# Nanobody substitutions at the surface of a Trm112 family protein

The target was a Trm112 family protein from a Xanthomonadales bacterium: MDRRLLEILCCPATRVALRPVDREGLDRLNQQIRQGDVRRIDGAVQVDDLQEALITVDAQRIYRIDDGIPVLLADEGIAGSQFPEFR

The starting binder was a nanobody (VHH) of 125 residues: QVQLQESGGGLVQAGGSLRLSCAASGHGIRILVAGWFRQAPGKEREFVGAINWDTGSTSYADSVKDRFTISRDNAKNTVYLEMNNLKPEDTAVYYCAALMLIYEGGIVKSTKLYWGQGTQVTVSS

The predicted pose of the binder on its target:
């Protein structure tokens, strides 16, 4: 997906701007996903590693990117409170 | 079936104005962001501008800033590109693109990026 479109996206729930999660952050996310410790806002356990992710600039919500397309579904996000290091 | 349909292209003299429309059709869609791209002969496709559907916030390429305006009509699922003070270098095929949430049976099923087929804008000197 074109980066210029990504840069104007906002969180579907809070309208706060989004930024990409860097490689270090993504590795930390995936480590906790493999441990079974990560839940989506809808209560589902995140099972698969994320390929890429977006995070709100206030670090409150994380959204996965599947095959280059951000999954901007409010209930399928991951609460950033599980990852205080992203602040 | 979801489709984007551009319209409003054509031939215009330099210094003139033109308004492009891009209507999204299909059931169970919600636009998140929509934008315009263009491709001139012999060049790669380039970004023109985009609008966040919920906030109305816009962003533009430097080459068109202050001359082009993007707006949208929520009720018609339509994004517009108003082009003013057109120059021969604005000659291109203009494409719209939209990132959408797709609903099936009232359930959100996916997020997808759609492209229109393009509309020709020719600016004569």
């Amino acid at each position: 997906m074109d980066r210029r479109l990504l840069e104007i996206l906002c969180c579907p729930a809070t309208r706060v701007a989004l930024r990409p999660v860097d490689r270090e952050g993504l590795d930390r996310l995936n480590q906790q996903i493999r441990q079974g410790d990560v839940r989506r806002i809808d209560g589902a356990v995140q099972v698969d590693d994320l390929q890429e992710a977006l995070i709100t600039v206030d670090a409150q919500r994380i959204y996965r990117i599947d095959d280059g397309i951000p999954v901007l579904l409010a209930d399928e996000g991951i609460a950033g409170s599980q990852f205080p290091e992203f602040r | 079936q979801v489709q984007l349909q551009e319209s409003g292209g054509g031939l215009v003299q330099a210094g003139g104005s033109l308004r492009l429309s891009c209507a999204a059709s299909g059931h169970g869609i919600r636009i998140l962001v929509a934008g315009w791209f263009r491709q001139a002969p012999g060049k790669e496709r380039e970004f023109v501008g985009a609008i966040n559907w919920d906030t109305g916030s816009t962003s533009y390429a430097d080459s068109v800033k202050d001359r082009f305006t993007i707006s949208r009509d929520n009720a018609k699922n339509t994004v517009y590109l108003e082009m003013n003070n057109l120059k021969p270098e604005d000659t291109a095929v203009y494409y719209c693109a939209a990132l959408m949430l797709i609903y099936e049976g009232g359930i959100v099923k996916s997020t997808k990026l759609y492209w229109g087929q393009g509309t020709q804008v020719t600016v004569s000197s």

Residues are numbered sequentially along each chain, not by an antibody scheme. Every structure and every effect on binding described here came from computation rather than experiment.

The site combined the target's N-terminal end, including helical R4, L5 and I8, with loop residues from L9 to R15 and from I69 to L73. At the start, the binder's framework residues F37 and F47 lay against the N-terminal end. Its V33 and A50 met target I8, and its N52 hydrogen-bonded to that residue's backbone. Binder L32, V108 and L113 rested on target L72, L73 and I69, respectively. Each round was compared with the parent sequence, meaning the best design up to that point.

## The face opposite the target's N-terminal end

In the L99→T variant of round 1, predicted recognition of the target was far poorer than in the parent sequence. Binder L99, in CDR3, had nestled against target M1 and L9, whereas the threonine variant could not be placed with confidence. Threonine is shorter and more polar, and probably served this greasy patch badly.

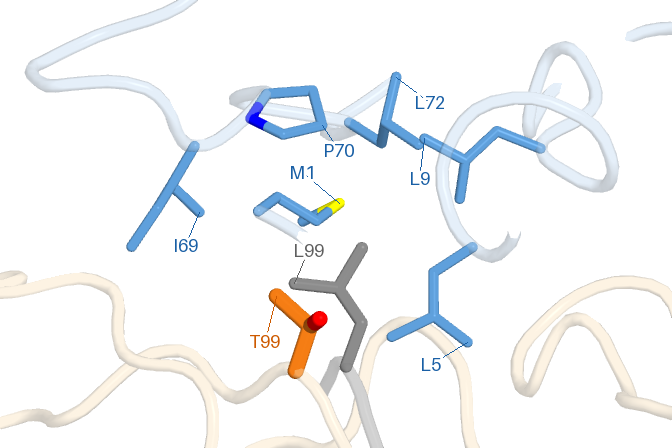
The L99→T site with target M1, L5, L9, I69, P70 and L72, showing the old side chain in gray, the new one in orange and target residues in blue. Only one of the repeated predictions is pictured each time, with dashes for its possible hydrogen bonds; some don't hold up in repeat predictions, and the text doesn't count them.

V33→M, in round 2, was likely a major setback for binding. This CDR1 valine had sat against target I8 and L9, and with methionine no reliable complex emerged. Both residues are hydrophobic, so the longer chain may simply have lacked room.

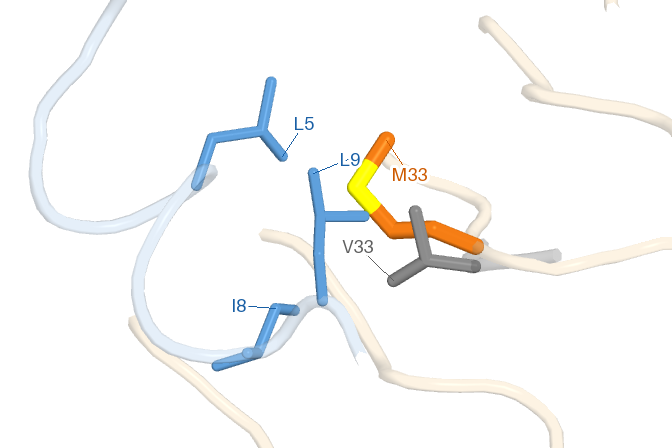
V33→M beside target L5, I8 and L9.

Round 3 examined binding for L99→V, and the predicted result was a loss relative to the parent sequence. The binding geometry was again uncertain. Valine kept the nonpolar character that had suited target M1 and L9, which suggests that leucine's reach and shape mattered too.

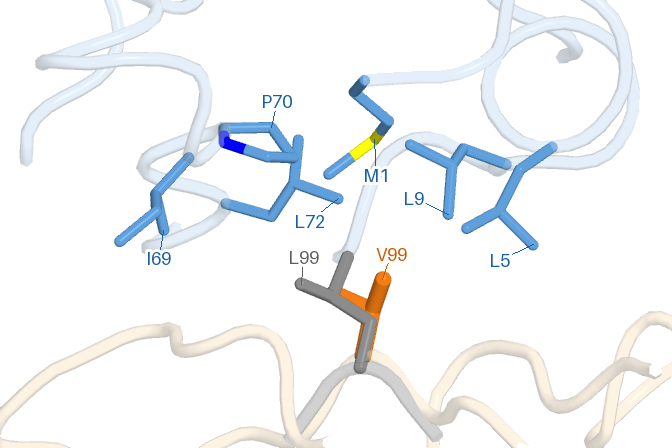
L99→V among target M1, L5, L9, I69, P70 and L72.

## CDR2 and CDR3 around the site

Round 4 tried D54→E: a worse binder, by prediction. This CDR2 aspartate had only grazed target R15, and the glutamate variant had no dependable placement. The charge was unchanged, and so faint a contact did not explain the loss.

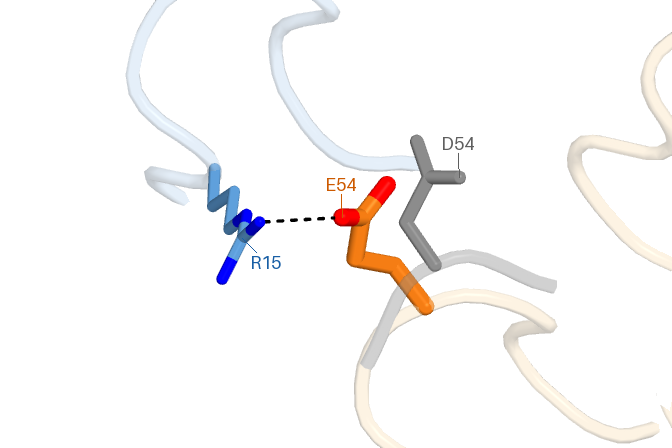
D54→E near target R15.

With K112→R in place in round 5, the modelled binder appeared to roughly match the parent sequence. Neither side chain at this CDR3 position kept a steady contact with the target, so exchanging one positive residue for another presumably altered little. The lysine was retained.

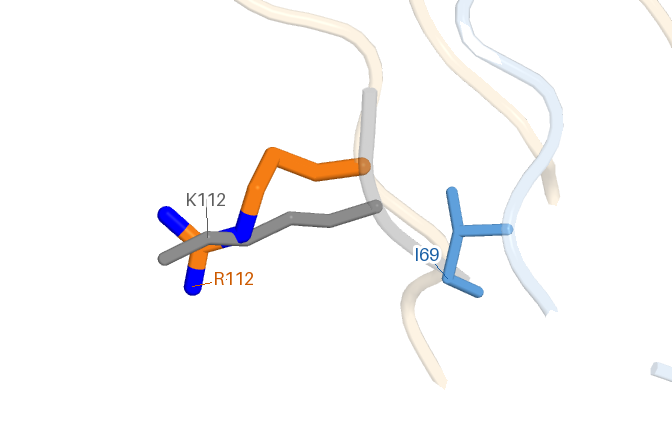
K112→R with target I69.

In the L113→F variant of round 6, predicted recognition was greatly improved over the parent sequence. The CDR3 leucine had leaned on target I69 alone, while phenylalanine reached M1 and L5 as well. Binder L99 also picked up target P70. The broad ring plausibly filled hydrophobic space between the target's N-terminal end and its I69 loop, and this variant became the parent sequence.

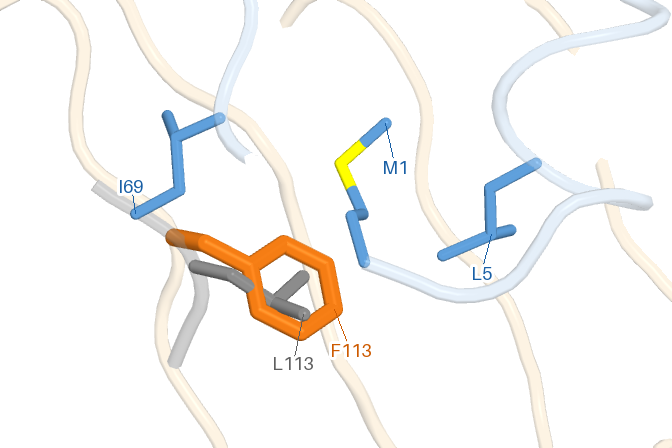
L113→F with target M1, L5 and I69.

T55→W/S57→I, both in CDR2, was likely an improvement in round 7. Binder T55 had just brushed target C10, whereas W55 lay against target R15 and hydrogen-bonded to its backbone. Position 57 only skimmed target I8, before and after. Elsewhere, binder R30 gained contact with target P12, and binder F47 and A50 with target L5, while binder L32 left target L72.

Tryptophan offers a flat surface that suits an arginine side chain, but neither substitution was tested alone, so the credit belonged to the pair. Both were carried forward.

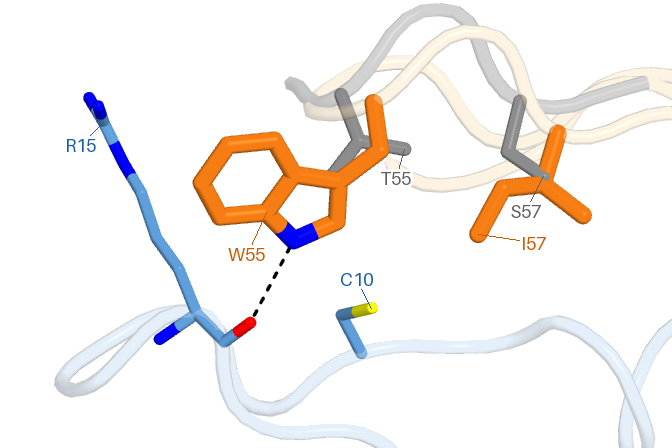
T55→W/S57→I with target C10 and R15.

Round 8 examined binding for T111→K, and the computed result was a large loss. The CDR3 threonine had touched target P70 and hydrogen-bonded to the backbone of target L72. Lysine instead lay along target D66, I69 and V71, forming a salt bridge with D66.

Binder R30 lost its packing and backbone hydrogen bond at target P12, moving away from the like-charged R15 and onto L73. Binder W55 gained contact with target C10 and a hydrogen bond to the C11 backbone. The new interactions apparently could not replace those given up, a reminder that an added salt bridge need not improve an interface.

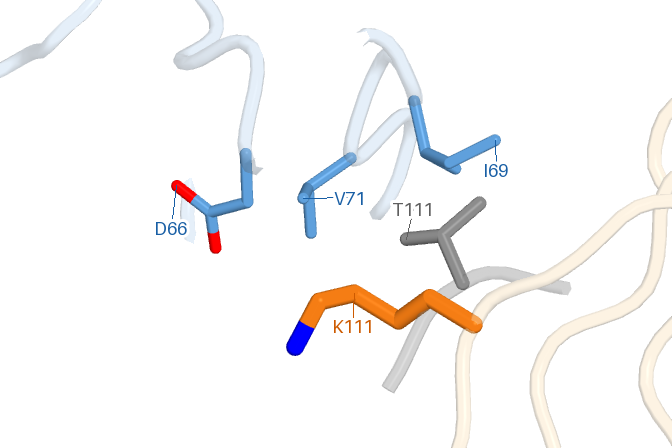
T111→K with target D66, I69 and V71, the old binder laid onto the new pose.

Round 9 tried D54→Y: essentially no change in predicted binding. In this parent sequence, binder D54 sat against target R15 and formed a salt bridge with it. Tyrosine kept the contact and made a hydrogen bond instead, while binder W55 gained contact with target C10. The exchange seemed about even, and the aspartate stayed.

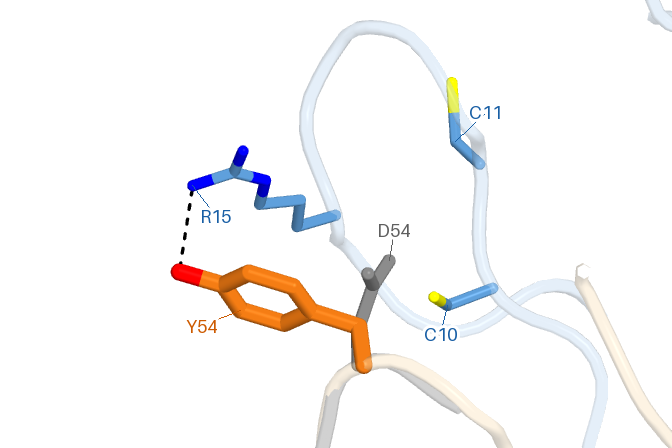
D54→Y with target C10, C11 and R15.

With A50→V/L101→I in place in round 10, the modelled binder appeared to underperform the parent sequence by a wide margin. In CDR2, A50 had touched target L5, and valine added I8. In CDR3, L101 had rested on target P12, but isoleucine met L73 instead.

The whole binder shifted. Its I57 gained target I8 and R15 and its L99 gained target I69, while its R30 again lost its hold on target P12 and its proximity to R15. Extra bulk or altered branching may have unseated the binder, though neither substitution could be blamed individually.

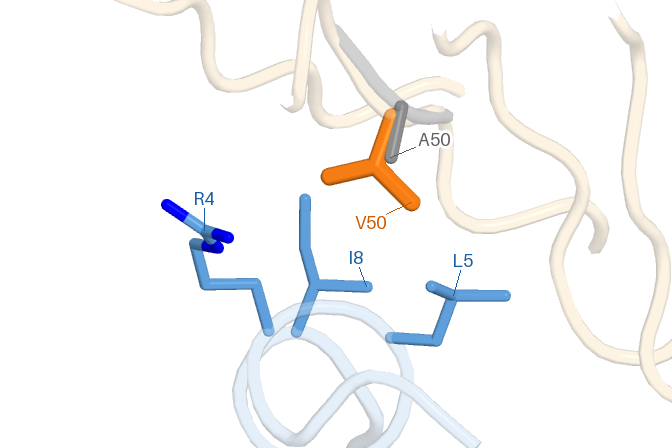
The A50→V substitution with target R4, L5 and I8, the old binder laid onto the new pose.

## CDR3 and its neighbors across the hydrophobic patch

In the V108→P variant of round 11, predicted recognition was improved over the parent sequence. Valine and proline alike made only glancing contact with target L73. Binder L32 regained target L72, while binder L101 lost target P12. These contacts did not clearly explain the gain, although proline restricts the backbone and may have favored a useful CDR3 shape. This variant became the parent sequence.

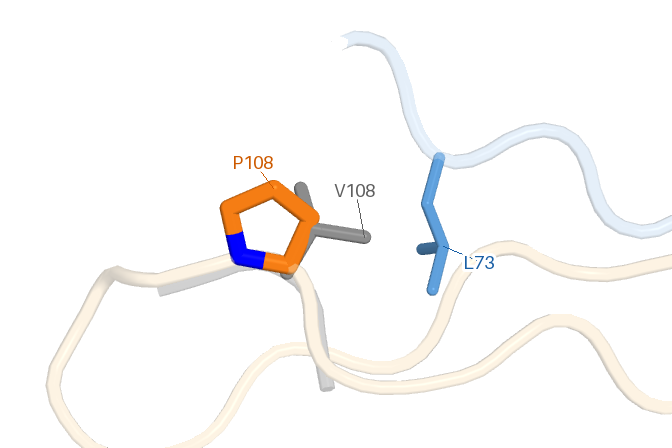
V108→P near target L73.

F113→W, in round 12, was likely a setback. Tryptophan met target M1 and L5, just as phenylalanine did in this parent sequence, so the contacts left the loss unexplained. Given the earlier result with leucine, phenylalanine may have been about the right size for this space.

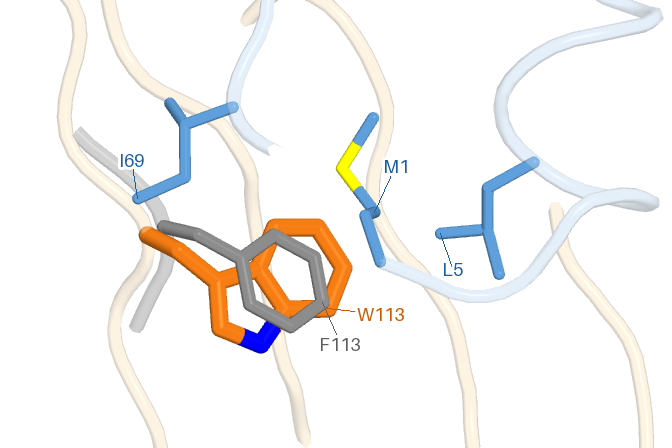
F113→W with target M1, L5 and I69.

Round 13 examined binding for V33→D/L99→W, and the predicted result was a severe loss. Binder V33 had been touching target L5, I8 and L9, and binder L99 target M1, L9 and P70. The variant yielded no trustworthy complex. A charge among nonpolar residues and a bulky ring in place of leucine could each have been harmful, and their effects were not separable.

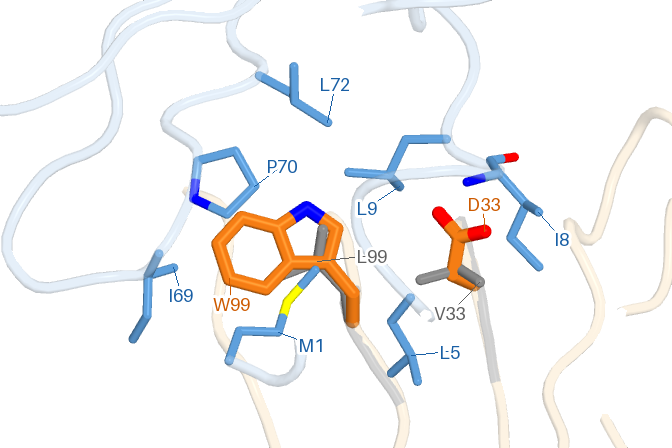
V33→D/L99→W with target M1, L5, I8, L9, I69, P70 and L72, the variant laid onto the earlier design's pose.

Round 14 tried K109→P: a weaker binder, as modelled. The CDR3 lysine had scarcely reached target L73, while proline settled against it. The added contact did not account for the loss. A second proline directly after binder P108 may have constrained the loop unfavorably.

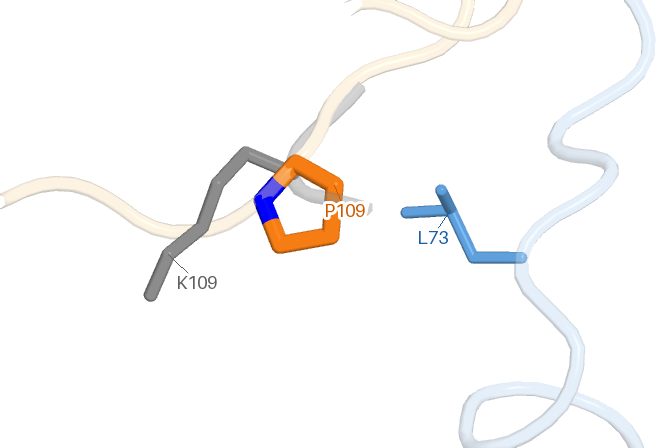
K109→P beside target L73.

With T111→L/F113→I in place in round 15, predicted binding fell far short of the parent sequence, and the binder's position was unresolved. Leucine lacks the hydroxyl of binder T111, which had hydrogen-bonded to the target's L72 backbone. Isoleucine lacks the ring that binder F113 had set against target M1 and L5. Either change, or both, could have been responsible.

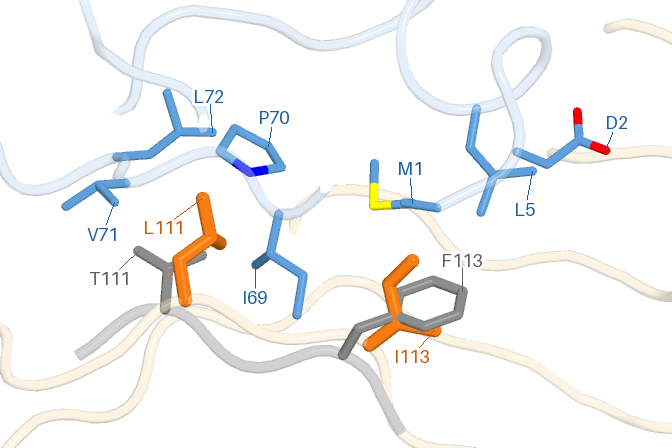
T111→L/F113→I with target M1, D2, L5, I69, P70, V71 and L72, the variant laid onto the earlier design's pose.

In the D54→I/L99→R variant of round 16, predicted recognition was much poorer than in the parent sequence, and no convincing arrangement was found. Isoleucine could not keep binder D54's salt bridge to target R15, and arginine brought a charge to the position facing target M1, L9 and P70. The latter fitted the earlier sensitivity of position 99, but this round did not isolate it.

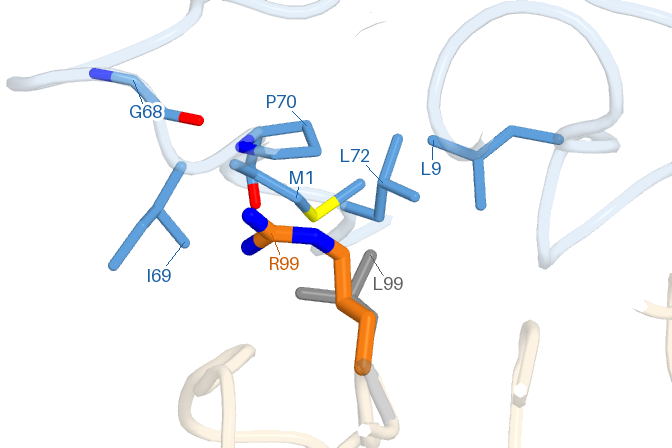
The L99→R substitution with target M1, L9, G68, I69, P70 and L72, the variant laid onto the earlier design's pose.

L99→M, in round 17, was likely a step back for binding. Methionine kept leucine's contacts with target M1, L9 and P70 and added L72, so lost contacts were not the explanation. Together with the threonine and valine results, this suggested a preference for leucine's particular branched shape.

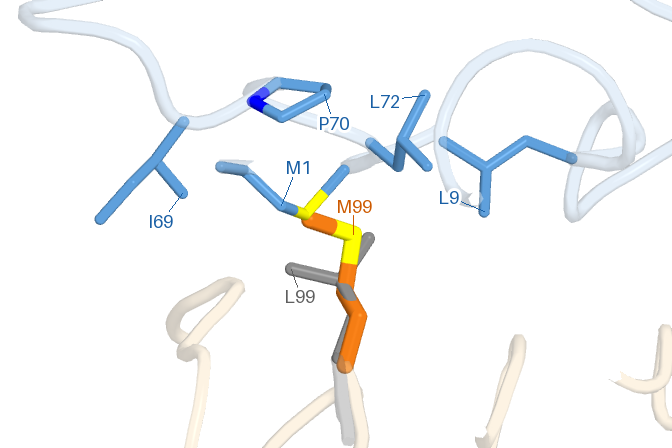
L99→M with target M1, L9, I69, P70 and L72.

## What the target asks of a binder

The best design overall came from round 11. It carried T55→W/S57→I/V108→P/L113→F and was predicted to bind far better than the starting nanobody, with a confidently modelled interface.

Its sequence was: QVQLQESGGGLVQAGGSLRLSCAASGHGIRILVAGWFRQAPGKEREFVGAINWDWGITSYADSVKDRFTISRDNAKNTVYLEMNNLKPEDTAVYYCAALMLIYEGGIPKSTKFYWGQGTQVTVSS

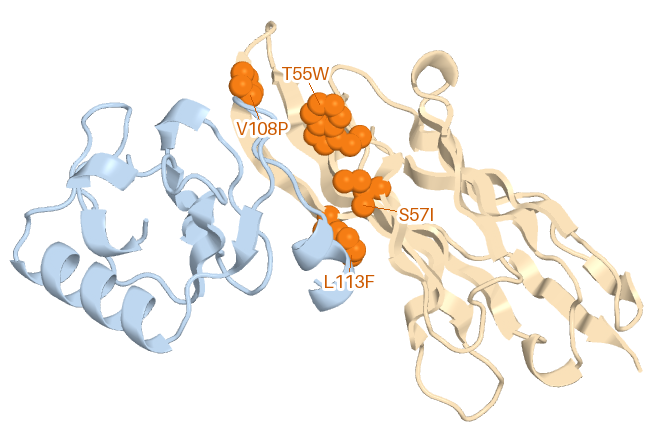
The whole final complex, with the target in pale blue, the binder in pale orange and side chains that differ from the start as orange spheres.

The predictions favored closely fitted nonpolar side chains over target M1, L5, I8, L9 and P70. On the binder, that meant a compact valine at 33, leucine at 99 and phenylalanine at 113, the source of the largest predicted gain. Binder F37, F47 and A50 also covered target L5, and binder L32 met target L72.

Around that patch, the favored design hydrogen-bonded to the target's backbone, with binder R30 reaching P12, N52 reaching I8, W55 reaching R15, T111 reaching L72, and the backbone of binder Y60 bonding to target R4. Beside target R15, the predictions supported binder W55 together with I57, and aspartate or tyrosine, but not glutamate, at 54. They preferred proline at binder position 108 and accepted lysine or arginine at 112.

The predictions argued against lengthening binder V33, replacing L99 even with other nonpolar residues, enlarging F113, exchanging the small polar T111 for lysine, or adding a proline after P108. Variants that put a charge into the hydrophobic patch also fared badly, though always alongside another substitution. Overall, they favored side chains of the right shape over those that merely touched more of the target.